# A helical minibinder against an Anaerolineae carrier domain

The target is a carrier domain-containing protein from Anaerolineae: MDGKKLRCLRNARRCLANRKGSSIKKKDIKMDKKTIIEKLEKRIVSDILKEPGRTIAFDEALISSGLIDSFSMVDIALIVEDLFDVQIDDAELSADTFDTLDQLADLIQQRL

The starting design is a 76-residue minibinder: MRARRIRRRILEKLRDKVRPLKEEMQREMREIRSLPPKERAREAAAIRRFFEERFQALIEQFRREAERAERELAAA

Backbone model:
């Protein structure tokens, strides 16, 4: 048992859980945008396009170009929730929000 | 409140409604595969436009359902 566990294990549920209170939250350590884009690209090409190994440029239009269809917006919203625990709002289910990985990554990073 | 969980379920229901619509579009895309390339491109664009309108209707229904669920949770 390391010294942190020894001191904080039972107290982690109390106000004295400094390890919990000073725990790194996703907001305090922002995943960089490039990493977000890479995770999105990987899931989109495998799950939506069914073409593992394909690449998508960060500024490539997804929906307006016809690369993916509008029906996949729902799948993308679920992927974002699965990967980043970020909820896509009702008003955001549109091509204005999802048309590039760059756009989507900005939105995700702001909500981490 | 479990708003996040309820909204997730509404989104999953939307996915299930969208799936047969996408399958129908794909079937129509297969039916035009034998057309000459220029005609095929024109017909494919028409098919996509038609199904896009139906998809947007489902999205609007989802938005209204999610808003209703939020109001009901706030009222409870």
């Amino acid at each position: 048992m390391d010294g942190k566990k020894l001191r904080c294990l039972r107290n982690a549920r109390r106000c004295l859980a400094n390890r919990k209170g000073s725990s790194i939250k996703k907001k305090d350590i922002k995943m960089d945008k490039k990493t977000i884009i890479e995770k999105l690209e990987k899931r989109i090409v495998s799950d939506i396009l069914k073409e593992p190994g394909r690449t998508i440029a960060f500024d490539e239009a997804l929906i307006s170009s016809g690369l993916i269809d509008s029906f996949s917006m729902v799948d993308i919203a679920l992927i974002v929730e699965d990967l980043f625990d970020v909820q896509i709002d009702d008003a955001e289910l549109s091509a204005d929000t999802f048309d590039t990985l760059d756009q989507l990554a900005d939105l995700i990073q702001q909500r981490l | 409140m479990r708003a996040r969980r309820i909204r997730r379920r509404i989104l999953e229901k939307l996915r299930d409604k969208v799936r047969p619509l996408k399958e129908e579009m794909q079937r129509e895309m297969r039916e035009i595969r034998s057309l000459p390339p220029k005609e095929r491109a024109r017909e494919a664009a028409a098919i996509r436009r038609f199904f896009e309108e139906r998809f947007q209707a489902l999205i609007e229904q989802f938005r209204r359902e999610a808003e209703r669920a939020e109001r009901e949770l706030a009222a409870a």

The site centres on a target helix that exposes F71, V74 and L78, with L93 contributing from a loop. Acidic residues border this hydrophobic strip: D69, D75, E81, D82, D85, D89 and D90. The binder covers it with two helices. Below, residues numbered 69 or higher are the target's, and lower numbers are the binder's unless stated.

All structures and outcomes here are computed, not measured. Each variant is built on and compared with the parent, the best design so far.

## 1. L14R+E52A

L14, on binder helix 1, rests against V74, while E52, on helix 2, hydrogen-bonds to S70. Predicted binding is about the same, and the parent stays. R14 forms a salt bridge with D90, A52 only grazes S70, and several neighbouring contacts shift. Gains may offset losses, but the two mutations cannot be separated.

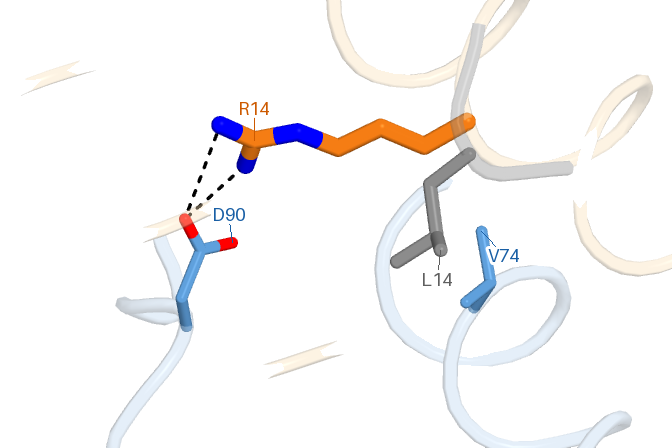
L14R beside target V74 and D90, with the old side chain gray, the new one orange and target residues blue. Dashes in these pictures mark polar contacts in a single prediction; the description keeps to bonds found in a majority of the models.

## 2. R4H

R4, near the start of helix 1, only brushes D85 and Q87. The mutation is expected to make little difference and is not kept. Histidine lies against Q87 and hydrogen-bonds to it, but a peripheral bond competing with water may be worth little.

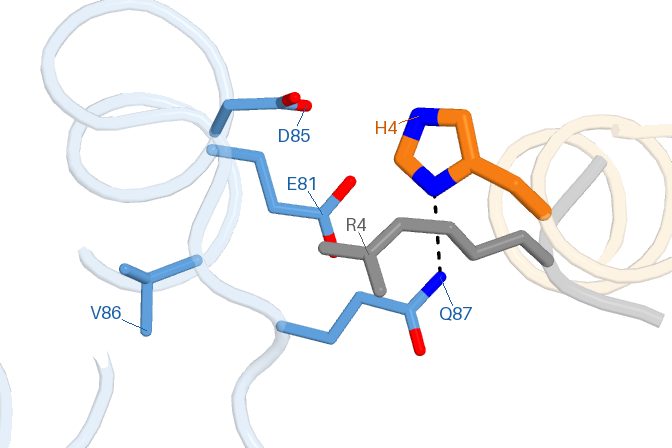
R4H with target E81, D85, V86 and Q87.

## 3. K22I

K22 on helix 1 lies against F71 and D69, forming a salt bridge with the latter. The variant is predicted to bind much more weakly and is dropped. The model cannot place it reliably. Lysine probably suits this boundary because it offers both methylenes for the ring and a charge for the acid; isoleucine is shorter and uncharged.

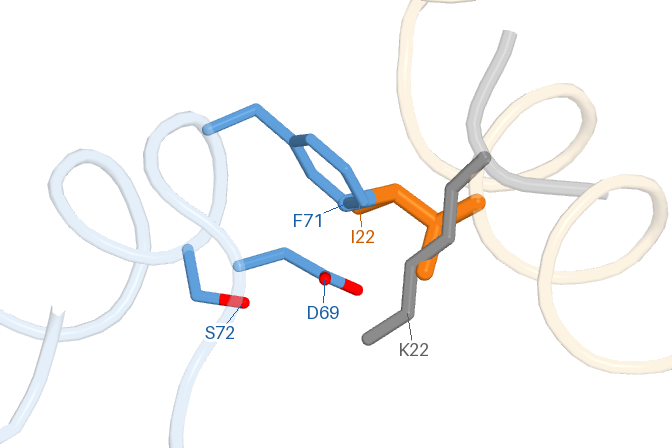
K22I with target D69, F71 and S72.

## 4. R7L+K22M+Q56M

R7 on helix 1 touches D89 and hydrogen-bonds to the I88 backbone, K22 pairs with D69, and Q56 on helix 2 has no consistent partner. Predicted binding is far weaker, so the parent stands. No dependable pose emerges. Losing the charge at 22 is again a suspect, though the other mutations may contribute.

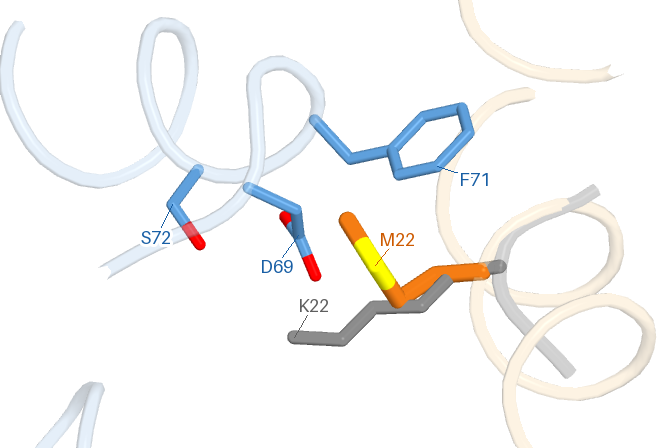
K22M near target D69, F71 and S72, with the variant superposed on the parent's pose.

## 5. F55S

F55 reaches from helix 2 to S70, F71 and M73. The variant is less likely to bind, by the model, and is discarded. Its placement is uncertain, but serine presumably leaves a gap where the large ring covered the target helix.

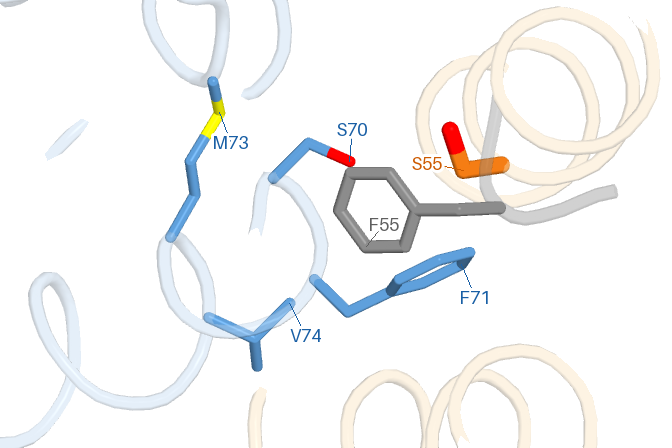
F55S with target S70, F71, M73 and V74.

## 6. R63S

R63, late in helix 2, leans on D90. Predicted binding is essentially unchanged, and arginine stays. Serine keeps the contact and adds a hydrogen bond to D90, while F55 loses M73. This position does not seem to need a long cation.

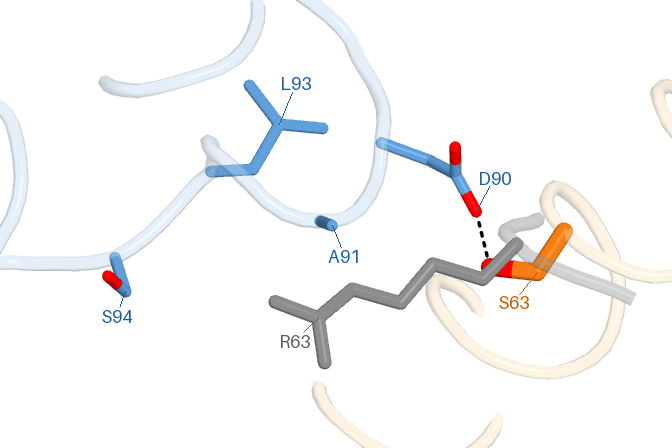
R63S with target D90, A91, L93 and S94.

## 7. R19H+A66R

Neither R19 on helix 1 nor A66 on helix 2 makes a lasting target contact. The pair is expected to help, and this variant becomes the parent. H19 hydrogen-bonds to D75, and R66 forms salt bridges with D89 and D90. R7 trades its I88 backbone bond for a bridge to D89, while F62 leaves D90 and L93. Better charge pairing along the acidic loop is a plausible reason, but neither mutation is tested alone.

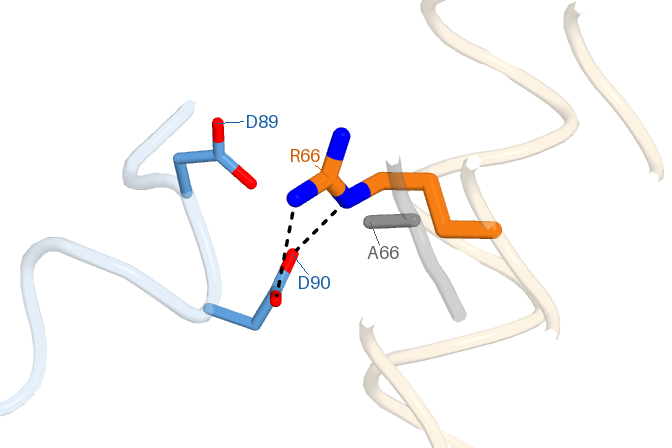
A66R with target D89 and D90.

## 8. R8E

R8 on helix 1 lies over L78 and bridges both E81 and D82. Reversing its charge is expected to hurt badly, and the mutation is rejected. E8 sits close to E81, so two attractions have probably given way to repulsion.

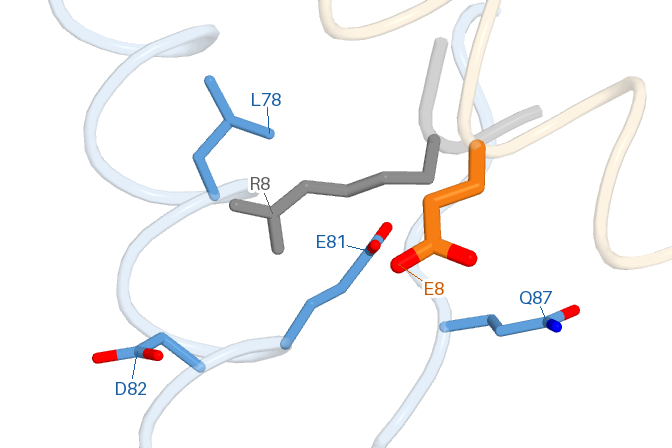
R8E with target L78, E81, D82 and Q87.

## 9. L14I+R15E+R66W

On helix 1, L14 touches V74 and R15 touches L78; R66 pairs with D89 and D90. This is expected to be a much weaker binder, and the parent remains. I14 and W66 hold no steady contacts, and R7 loses its bridge to D89. E15 reaches V74 and L78 but puts its carboxylate near D75. Repulsion, lost salt bridges and poorer packing could all contribute.

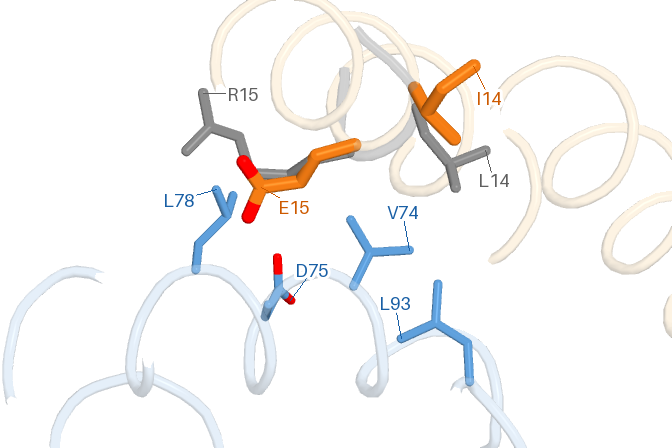
R15E and L14I with target V74, D75, L78 and L93.

## 10. R4M+R7T+R66T

In this parent, R4 forms a salt bridge with D85, R7 with D89, and R66 with D89 and D90. Predicted binding is much weaker, and all three arginines stay. M4 retains a backbone hydrogen bond to Q87, but the threonines scarcely reach the target. Added contacts from F62 and R63 apparently cannot make up for stripping the acidic loop of its charged partners.

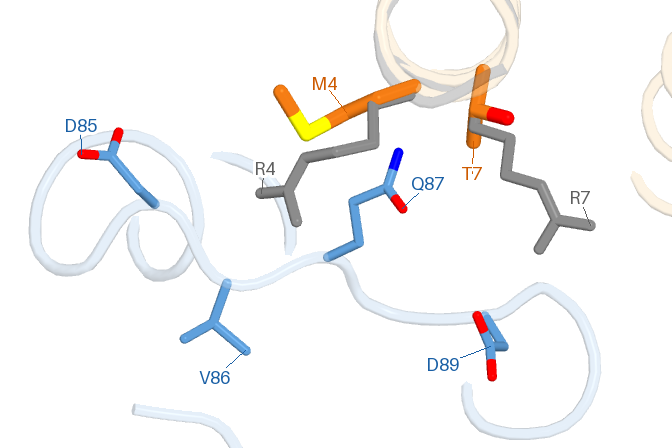
R4M and R7T with target D85, V86, Q87 and D89.

## 11. L14D

L14 sits on V74 in the hydrophobic strip. By the model, this variant is far less likely to bind, and it is set aside. It has no trustworthy pose. Arginine is tolerated here in variant 1, so the likely trouble is a short, negative side chain that can neither cover V74 nor pair with D90.

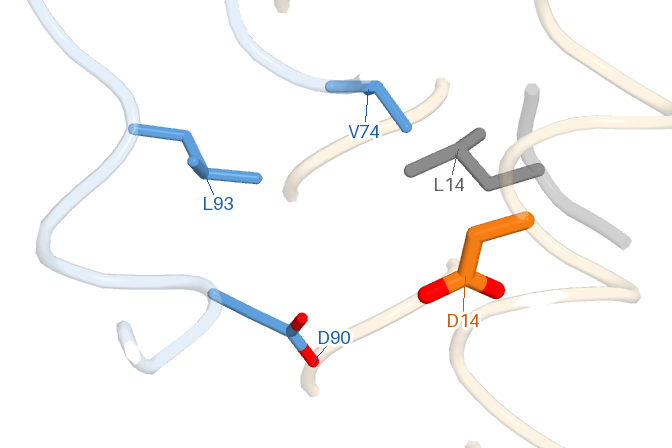
L14D with target V74, D90 and L93.

## 12. L21W

L21 on helix 1 is one of several side chains surrounding F71. The variant is predicted to bind more tightly and takes over as parent. Tryptophan keeps the F71 contact, and its broad ring probably covers the phenylalanine more fully. Elsewhere, I10 now meets D90, and K22 no longer rests against D69.

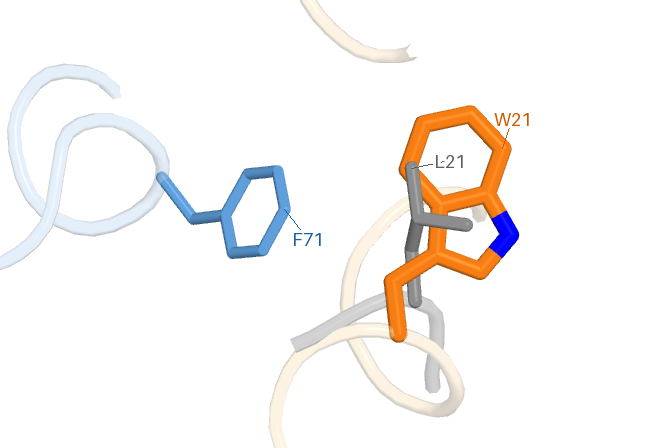
L21W with target F71.

## 13. L11M

L11 on helix 1 now contacts A77, L78 and D90. Predicted binding holds level, so the parent is unchanged. Methionine additionally reaches V74, D89 and L93. The wider contact brings no evident gain, perhaps because ordering a flexible side chain has a cost.

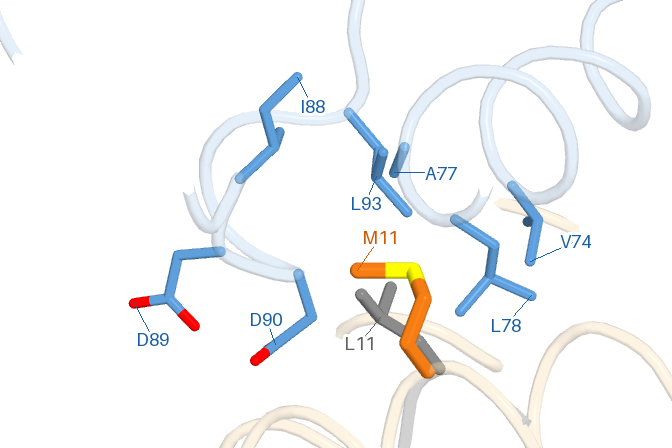
L11M with target V74, A77, L78, I88, D89, D90 and L93.

## 14. R7K

R7 only skims Q87 and D89 in this parent. The swap is expected to be neutral and is not adopted. Lysine settles against both and forms a salt bridge with D89. It preserves the positive charge, which may matter more than exact geometry.

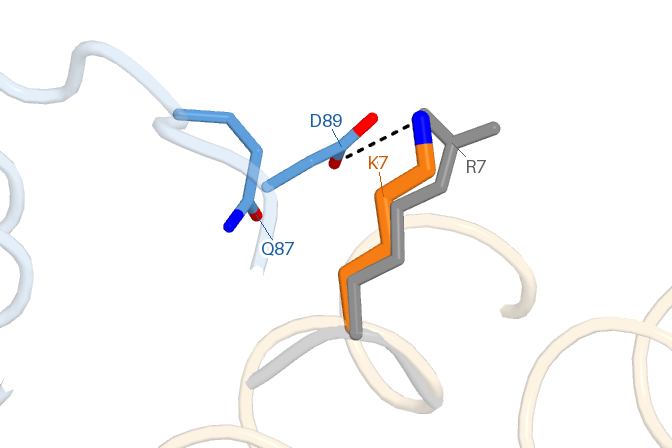
R7K with target Q87 and D89.

## 15. P37G+R63S

P37, early in helix 2, has no regular target partner, and R63 makes only glancing contact with D90. The variant is about as likely to bind as the parent, by the model, and neither mutation is kept. G37 stays out of contact, S63 again hydrogen-bonds to D90, and R7 settles on Q87. Position 63 again looks tolerant.

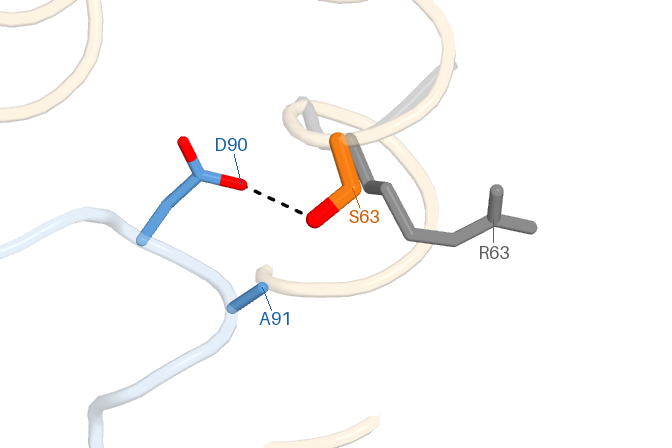
R63S with target D90 and A91.

## 16. R48Y

R48 on helix 2 makes no persistent contact with the target. Predicted binding hardly moves, and the parent is retained. Tyrosine finds no partner either, which suggests that the position lies outside the working interface.

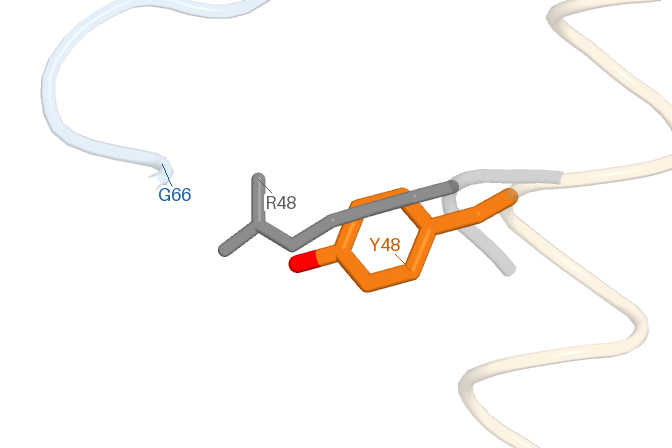
R48Y with the target's G66.

## 17. R7K+L11M+K17E

R7 brushes Q87 and D89, L11 contacts A77, L78 and D90, and K17, also on helix 1, has no steady partner. This variant is expected to be a stronger binder and becomes the parent. K7 touches Q87 and bridges to D89, M11 spans V74, A77, L78 and L93, and E17 stays out of contact. R7K and L11M are each neutral alone, so small benefits may add up, or E17 may act indirectly through the binder's helix. The contacts do not settle which.

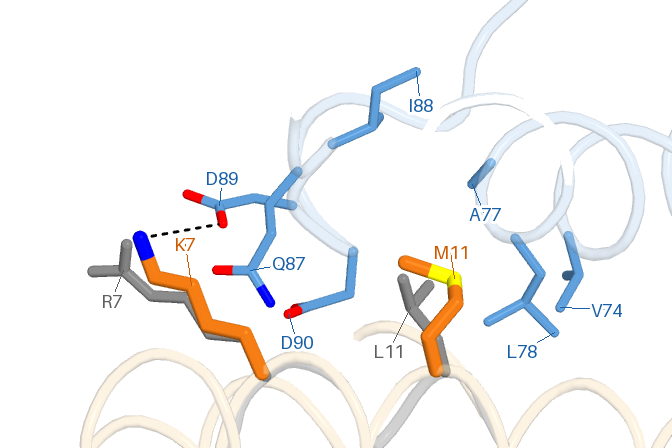
L11M and R7K with target V74, A77, L78 and Q87 through D90.

## 18. R4S+R15V+W21Y

R4 holds D85 by a salt bridge and a hydrogen bond and also engages Q87; R15 rests on L78, and W21 on F71. The variant is predicted to bind far more weakly and is dropped. S4 keeps only the backbone bond to Q87, and K7 slips off that residue. V15 and Y21 still touch the hydrophobic strip, so losing D85 is the most visible explanation, though the lost charge at 15 or the smaller ring at 21 may also matter.

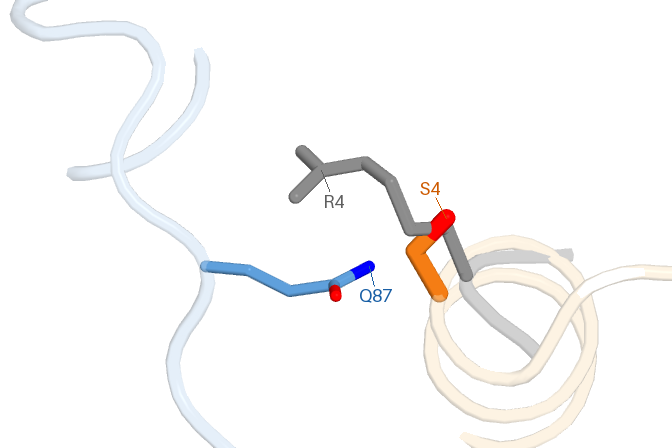
R4S near target Q87, with the parent superposed on the variant's pose.

## The final design

Variant 17 is the best overall. It carries R7K+L11M+K17E+R19H+L21W+A66R, has a confidently modelled interface, and is predicted to bind far more tightly than the starting design.

Its sequence is: MRARRIKRRIMEKLRDEVHPWKEEMQREMREIRSLPPKERAREAAAIRRFFEERFQALIEQFRRERERAERELAAA

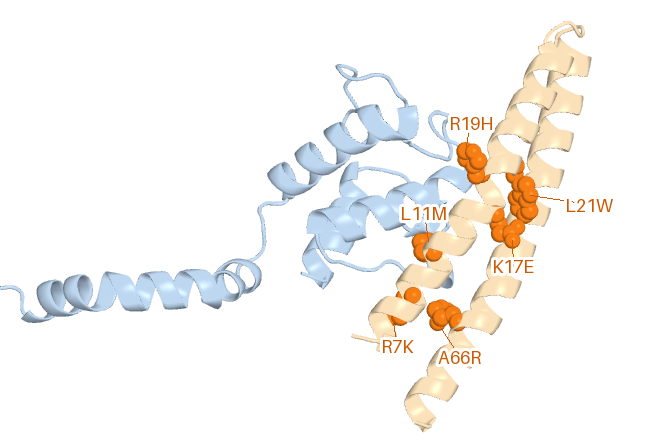
The final complex, with the target pale blue, the binder pale orange and side chains that differ from the start as orange spheres.

## What this target wants from a binder

The predictions favor generous hydrophobic cover for the target's exposed helix. Binder V18, W21, F51 and F55 surround target F71, with large aromatics preferred at 21 and 55. Binder M11, L14, R15 and I59 extend the cover across V74, A77, L78 and L93, and either leucine or methionine serves at 11.

Around that core, they favor long, positive side chains facing the target's acids. In the final model, binder R4 pairs with D85, K7 with D89, R8 with E81 and D82, K22 with D75 (initially D69), and R66 with D90. Single mutations support this most directly at 8 and 22. The other positions are implicated through combinations, and histidine is tolerated at 4 in the starting design.

The predictions argue against acids at binder positions 8 and 14, and possibly 15, against a purely hydrophobic residue at 22 or a small polar one at 55, and against removing several interface cations together. Positions 37, 48 and 63 accept the substitutions tried, and an extra peripheral hydrogen bond does not by itself mean stronger predicted binding.